# Fitting a nanobody to a greasy strand edged with charge

Some protein surfaces offer a binder one kind of chemistry. This one offers two: oily side chains that reward close, water-excluding contact, and charged side chains of both signs that penalize a careless neighbour. A good binder has to cover the first without mishandling the second.

The target is an iron-sulfur cluster assembly accessory protein from Armatimonadota, possibly a single domain of it. The binder is a nanobody, which meets its target through three loops, CDR1, CDR2 and CDR3. Everything below, structures and outcomes alike, was computed; nothing was measured in a laboratory.

Target sequence: MSEMTLDRNIETTPSIVTLTPAAISQVRYLLQKKGNPALGLRLGVKGGGCSGLSYVMNLEENPTEKDHTYEVEGVRVFVDKKSATFLEGVTLDYSTRNLLEGGWVWSNPNAARGCGCGTSFTPK

Starting nanobody: QVQLVESGGGLVRTGGSLRLSCAASGSLSSFYLVKWYRQAPGLQREWIATIGSRGLTDYASSVEGRFTGSRENEETVYLYLNNLEPEDTAVYYCEVYDLIYDRSYWGQGTQVTVSS

## The site and the starting loops

Residues are numbered sequentially along each chain, so the nanobody numbers follow no antibody scheme. On the target, Leu30, Leu41, Val56, Met57, Leu59 and Trp104 supplied the nonpolar surface. Around them lay the positive Lys33, Lys34, Arg42 and Lys46 and the negative Glu60, Glu61, Asp80 and Glu101.

In the starting model, CDR3 did most of the work. The binder's Leu99 and Ile100 covered nonpolar target residues, Tyr97 lay on Lys34, Tyr101 met Glu101 and Gly102, and Asp102 formed a salt bridge with Lys33. Tyr32 in CDR1 packed along Asn58, Leu59 and Glu60, while Arg54 in CDR2 rested on Thr64. This design was the first parent.

## The tip of CDR3 and its neighbour in CDR1

The first mutant carried one mutation in CDR3, Leu99 to Met, and was predicted to stabilize the complex. Leu99 had packed on the target's Leu30, Met57, Asn58 and Leu59. Met99 kept all four and added Leu41 and Trp104, at the cost of a hydrogen bond from Tyr101 to Glu101 and some packing of Asp102 on Lys33. A longer, flexible nonpolar side chain probably suits this oily patch. Met99 was carried forward in the new parent.

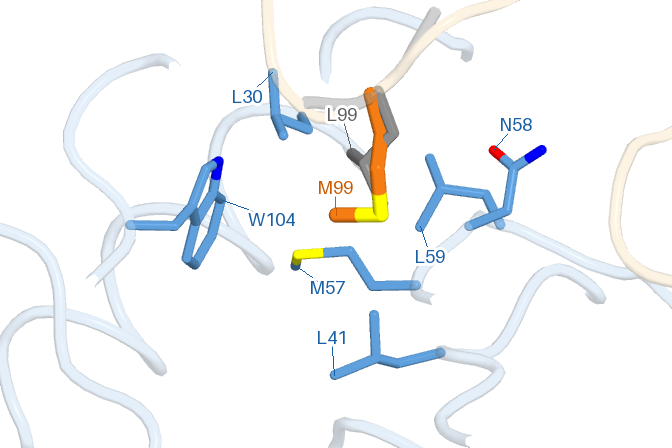
Leu99 to Met, with the old side chain in gray, the new one in orange and the target's Leu30, Leu41, Met57, Asn58, Leu59 and Trp104 in blue. In every panel, a dashed line is a polar contact in that particular model; the text follows the consensus of the predictions, so the two can differ.

The next mutant combined Phe31 to Asn in CDR1 with Ile100 to Val in CDR3. It was predicted to destabilize the complex severely, and the parent stayed. Phe31 had made no steady contact with the target, whereas Ile100 had packed on Met57, Glu101 and Trp104 and made a backbone hydrogen bond to Trp104. The mutant gave no reliable model of either new residue, so the contacts cannot say which mutation did the harm.

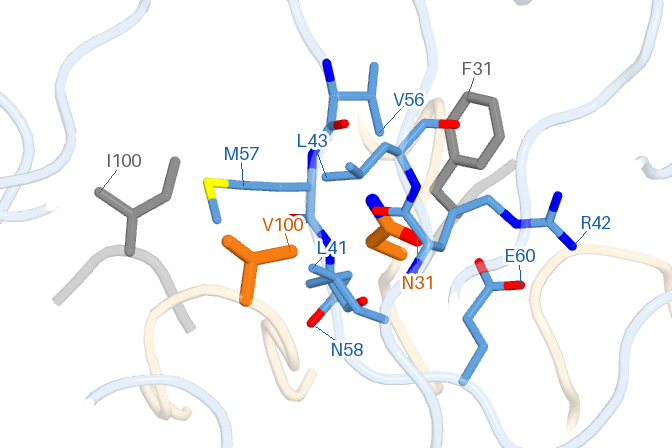
Phe31 to Asn and Ile100 to Val, laid onto the parent's pose, near the target's Val56, Met57, Asn58 and Glu60.

Phe31 to His was then paired with Ile100 to Arg, and the predicted stability hardly changed, so the parent was kept. The side chain of His31 formed a hydrogen bond to the backbone of the target's Tyr55. Arg100 still packed on Met57 and kept the backbone hydrogen bond to Trp104, but it no longer packed on Glu101 or Trp104. Elsewhere Arg54 gained packing on Arg42, while Tyr32 lost Asn58 and Met99 lost Trp104. Gains and losses may simply have offset each other.

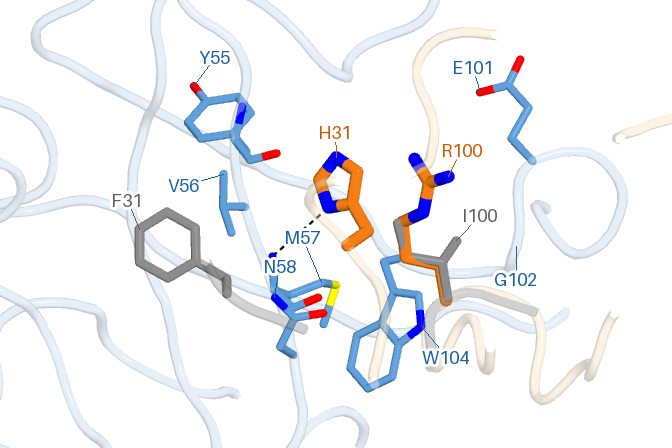
Phe31 to His and Ile100 to Arg, near the target's Tyr55, Met57, Glu101 and Trp104.

## The tyrosines of CDR3

Two mutations in CDR3, Tyr97 to Val and Tyr101 to Ile, came together in the following mutant, and the modelled interface deteriorated drastically. The parent remained. Its Tyr97 had packed on Lys34, and its Tyr101 had packed on Glu101 and Gly102 with a side-chain hydrogen bond to the backbone of Glu101. Neither replacement could be placed with confidence. Valine and isoleucine are smaller and lack the hydroxyl group, which may be why the pair failed; the two effects cannot be separated.

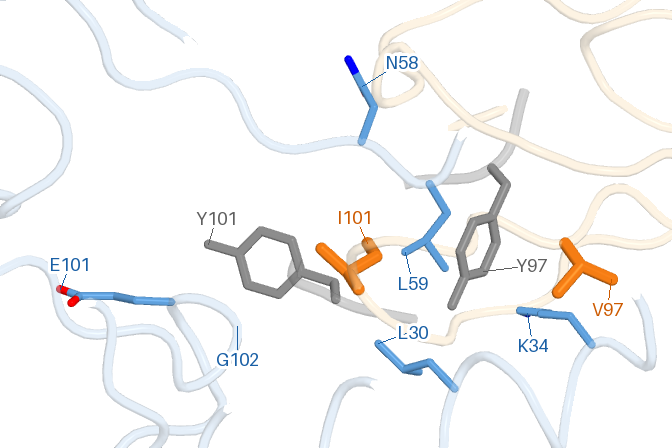
Tyr97 to Val and Tyr101 to Ile, near the target's Lys34, Leu59, Glu101 and Gly102.

## CDR2 beside Glu60

Ser53 to Asn, a single mutation in CDR2, was predicted to leave stability essentially unchanged, and the parent was retained. Ser53 had made a hydrogen bond to the target's Glu60; Asn53 packed against the same residue instead. Ile100 also lost its packing on Met57. Both side chains are small and polar, which plausibly explains why the exchange mattered so little.

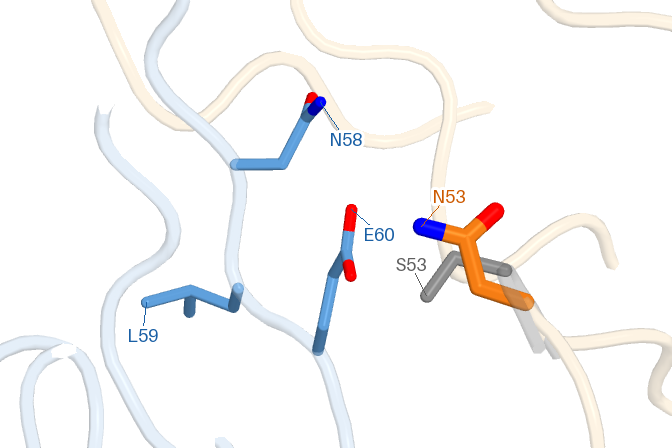
Ser53 to Asn, with the old binder laid onto the new pose, near the target's Asn58, Leu59 and Glu60.

## CDR1 from Ser27 to Leu33

Phe31 to Asn was next modelled alone, and by itself it was predicted to destabilize the complex greatly. The parent was unchanged. Here the contacts offer no explanation, because Phe31 had touched nothing steadily and Asn31 had no dependable position. The result does show that this mutation alone could account for the earlier failure alongside Val100.

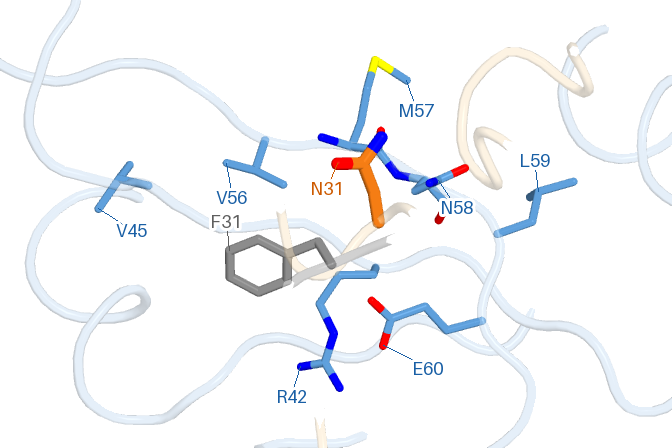
Phe31 to Asn, laid onto the parent's pose, near the target's Val56, Met57, Asn58 and Glu60.

Another CDR1 mutant joined Ser27 to Ile with Tyr32 to Trp. Its modelled interface was far poorer, and the parent held its place. Ser27 had made only marginal contact with the target's Lys46, while Tyr32 had packed on Asn58. The new side chains could not be located reliably. Both are bulkier than those they replaced, so crowding is possible, but the pair leaves the blame undivided.

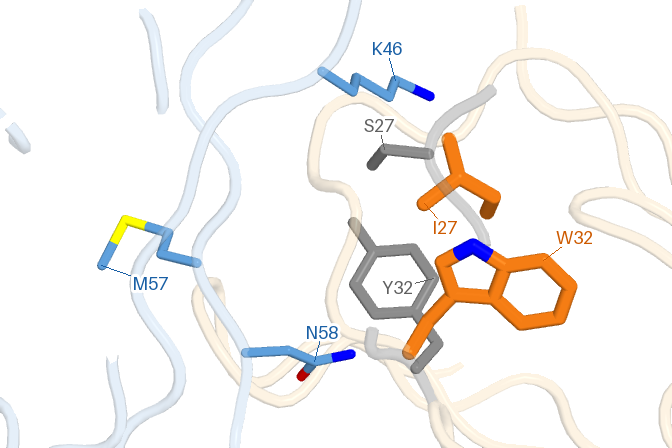
Ser27 to Ile and Tyr32 to Trp, laid onto the parent's pose, near the target's Lys46, Met57 and Asn58.

With Phe31 to His as its only mutation, the next mutant was predicted to be much less stable than the parent, which therefore stayed. The same histidine had been neutral beside Arg100, so its effect appeared to depend on its partner. No trustworthy contacts were modelled for His31 this time, and nothing in the parent's contacts accounts for the difference.

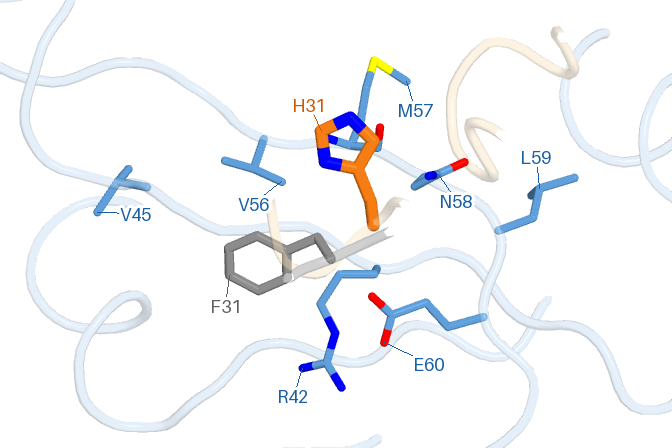
Phe31 to His, laid onto the parent's pose, near the target's Val56, Met57, Asn58 and Glu60.

Phe31 to Asn returned in company with Leu33 to Pro, and this mutant was predicted to stabilize the complex by a wide margin. It became the parent. Leu33 had only grazed Asn58 and Leu59; Pro33 packed on Asn58 and Glu60. Asn31 made slight contact with Asn58, Ser53 gained a backbone hydrogen bond to Glu60, and Arg54 packed on Arg42. One blemish appeared, with the binder's Asp58 close to the like-charged Glu61. Since Asn31 alone had fared badly, Pro33 made the difference in this pairing, perhaps because its compact side chain fits closely here. Pro33 with the original Phe31 was not modelled.

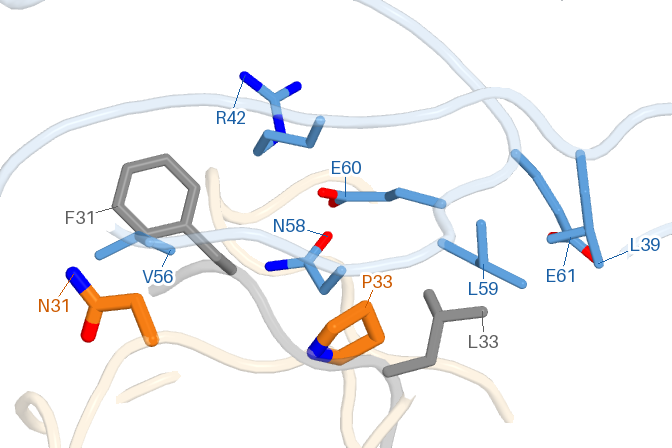
Phe31 to Asn and Leu33 to Pro, near the target's Val56, Asn58, Leu59, Glu60 and Glu61.

## The polar and charged contacts

The next mutant held three mutations, Ser53 to Ile in CDR2 and Ile100 to Val and Asp102 to Ala in CDR3. It was predicted to destabilize the complex profoundly, leaving the parent in place. Ser53 had formed hydrogen bonds to Arg42 and Glu60, and Asp102 a salt bridge with Lys33. Isoleucine and alanine side chains can do neither, a likely part of the loss, though the share due to each mutation is unknown and no confident contacts replaced the old ones.

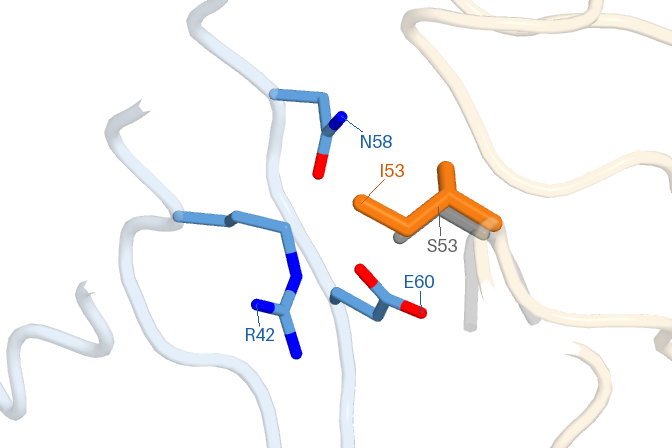
Ser53 to Ile, from the mutant that also carried Ile100 to Val and Asp102 to Ala, laid onto the parent's pose near the target's Arg42, Asn58 and Glu60.

Arg54 to Ser in CDR2 and Tyr97 to Thr in CDR3 were combined next, and the modelled interface again collapsed in quality. The parent was kept. Arg54 had packed on Arg42 and Thr64 and formed a salt bridge with Asp80, which outweighed, it seems, its closeness to the positive Arg42. Tyr97 had packed on Lys34 and Leu59. Uncharged serine cannot replace the salt bridge, and threonine is much smaller than tyrosine. No firm placement emerged for either, so their effects stay entangled.

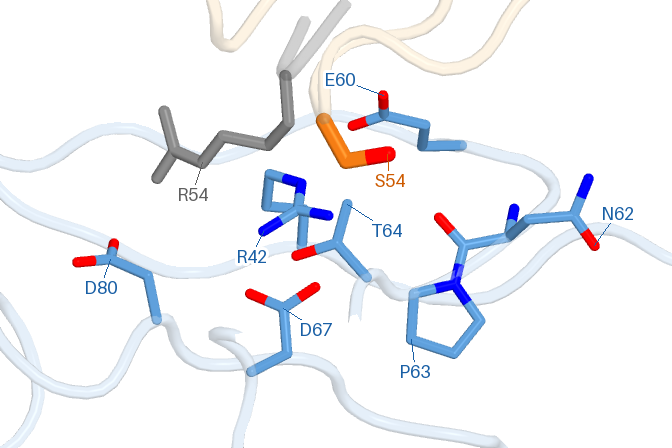
Arg54 to Ser, from the mutant that also carried Tyr97 to Thr, laid onto the parent's pose near the target's Arg42, Thr64 and Asp80.

Three mutations followed together: Ser53 to Arg, Arg54 to Asp and Tyr101 to Trp. Predicted stability was about level with the parent, which was not replaced. Asp54 barely reached Thr64 and lost the salt bridge to Asp80, but Arg53 formed a new one with Glu60, despite lying near Arg42. Trp101 kept the packing on Glu101 and Gly102 without the tyrosine's hydrogen bond to the backbone of Leu100. Tyr97 and Met99 each gained a backbone hydrogen bond to Asn58, and Ile100 packed on Glu101. Moving the positive charge one position along may have balanced the loss at position 54.

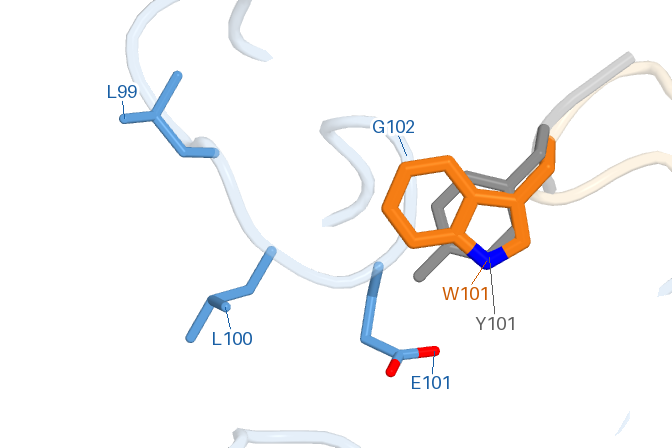
Tyr101 to Trp, from the mutant that also carried Ser53 to Arg and Arg54 to Asp, near the target's Leu100, Glu101 and Gly102.

## Position 56 and the end of CDR3

Leu56 to Glu in CDR2 was joined by Ile100 to Leu and Asp102 to Gly in CDR3, and the complex was predicted to be heavily destabilized. The parent survived. Leu56 had packed on Thr64, Ile100 on Met57 and Trp104, and Asp102 had paired with Lys33. Glycine has no side chain to carry that charge, which may have contributed, but the new contacts were too uncertain to divide the loss.

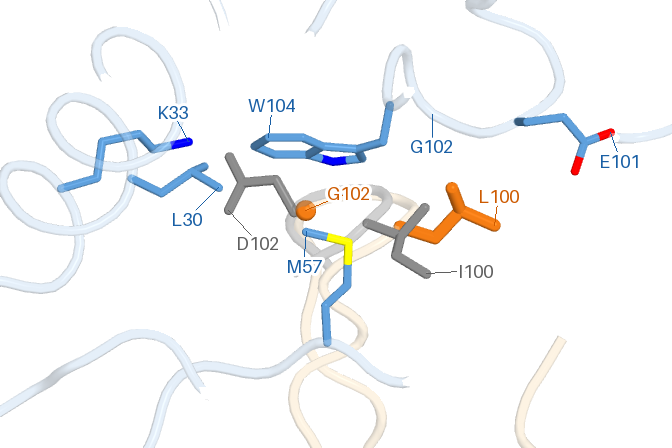
Ile100 to Leu and Asp102 to Gly, from the mutant that also carried Leu56 to Glu, laid onto the parent's pose near the target's Lys33, Met57 and Trp104.

The next trio was Asn31 to Ala, Leu56 to Pro and Ile100 to Val, and the modelled interface improved clearly. All three mutations entered the new parent. Ala31 packed on Val56, where Asn31 had only brushed Asn58. Pro56 packed on Asn62 rather than Thr64, and Val100 kept Ile100's contacts with Met57 and Trp104. Arg54 gave up its packing on Thr64 but gained hydrogen bonds to Ser83 and the backbone of Val45, and Gly55 added a backbone hydrogen bond to Glu60. Small nonpolar Ala31 plausibly suits Val56, yet the gain belongs to the trio as a whole.

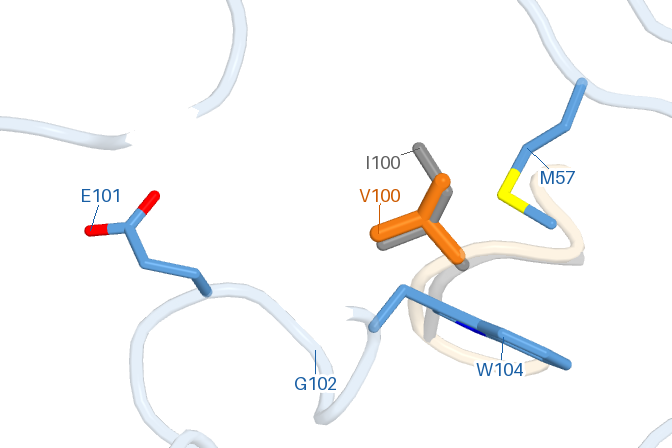
Ile100 to Val, from the mutant that also carried Asn31 to Ala and Leu56 to Pro, near the target's Met57, Glu101 and Trp104.

## Where the three loops meet the strands

Ala31 to Tyr, Gly55 to Lys and Val100 to His placed one mutation in each loop, and together they were predicted to destabilize the complex. The parent stood. Tyr31 gained much, packing on Arg42 and Val56 and making hydrogen bonds to Asp80 and, through its backbone, Asn58. His100 packed on Trp104 and Thr119 and bonded to the backbone of Glu101, but lost Met57. Lys55 barely touched Glu61 and lost the backbone hydrogen bond to Glu60. Pro33 lost its packing on Asn58 and Glu60, and Arg54 its bond to the backbone of Val45. Larger side chains may have displaced these neighbours; more contacts did not mean a better prediction.

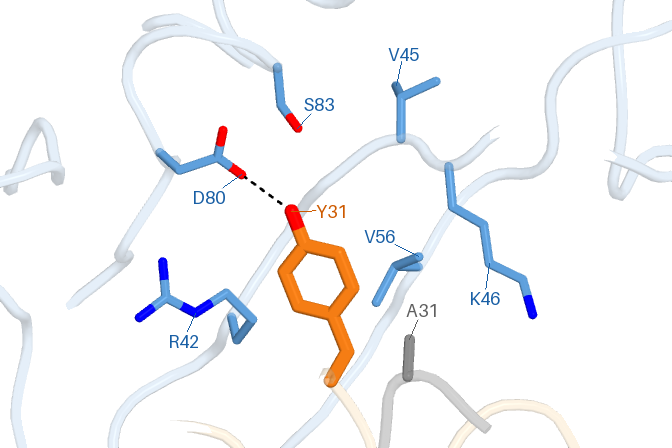
Ala31 to Tyr, from the mutant that also carried Gly55 to Lys and Val100 to His, near the target's Arg42, Val56 and Asp80.

Pro33 to Tyr in CDR1 and Pro56 to Met in CDR2 made up the following mutant, whose modelled interface deteriorated sharply. The parent was not displaced. The nanobody shifted on the target, and both new side chains packed on Glu61 instead of Asn58, Glu60 and Asn62. Arg54 gained a salt bridge with Glu60 but lost its packing on Arg42 and its bond to the backbone of Val45, while Ala31 left Val56. The extra bulk may have forced the shift, though either mutation could be responsible.

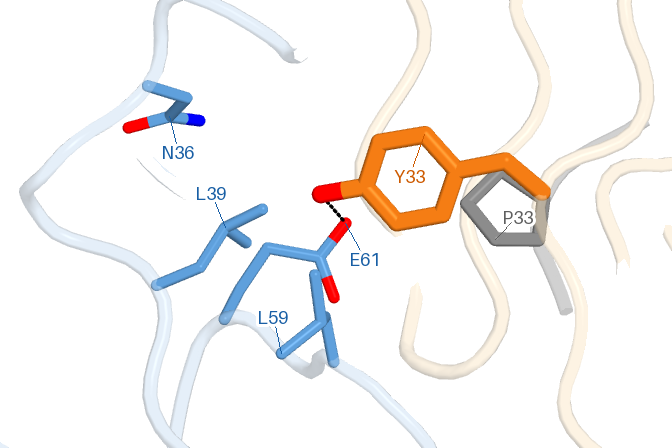
Pro33 to Tyr, from the mutant that also carried Pro56 to Met, with the old binder laid onto the new pose near the target's Leu59 and Glu61.

## The best design

The best design overall was therefore the parent that combined Ala31, Pro33, Pro56, Met99 and Val100. It was predicted to be far more stable in complex than the starting nanobody, although its modelled interface earned only moderate confidence.

Final nanobody: QVQLVESGGGLVRTGGSLRLSCAASGSLSSAYPVKWYRQAPGLQREWIATIGSRGPTDYASSVEGRFTGSRENEETVYLYLNNLEPEDTAVYYCEVYDMVYDRSYWGQGTQVTVSS

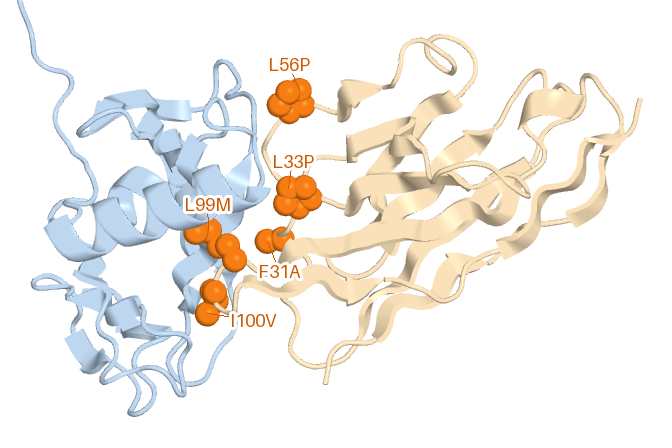
The whole final complex, with the target in pale blue, the binder in pale orange and the side chains that differ from the start as orange spheres.

## What this target wants from a binder

The predictions favor a nonpolar core in CDR3. Position 99 wanted a long, flexible nonpolar side chain, and methionine improved on leucine in a direct comparison. Position 100 seemed to want a mid-sized nonpolar one, such as isoleucine or valine, over Met57 and Trp104. That advice is looser, because valine also appeared in failed combinations and arginine in a neutral one.

Around that core, the predictions favor keeping Tyr97 on Lys34 and Leu59, an aromatic side chain at 101 beside Glu101 and Gly102, and the negative Asp102 opposite Lys33. Each was lost only alongside other mutations, so its individual worth is unproven. In CDR2, a positive charge at 54, or possibly 53, can answer the target's acidic residues. Small polar side chains were interchangeable at 53.

CDR1 and the edge of CDR2 appear to want compactness: proline at 33, alanine at 31 once that proline is present, and, more tentatively, proline at 56 and glycine at 55. Tyr32 is best left alone until tryptophan is modelled there by itself.

What to avoid, on this evidence, is bulk at 33, the loss of charge at 102, and the removal of positive charge from 53 and 54 together. Position 31 should be judged with its neighbours, since asparagine there looked poor alone and acceptable beside Pro33. The binder's Asp58, close to Glu61, remains an untested weak point.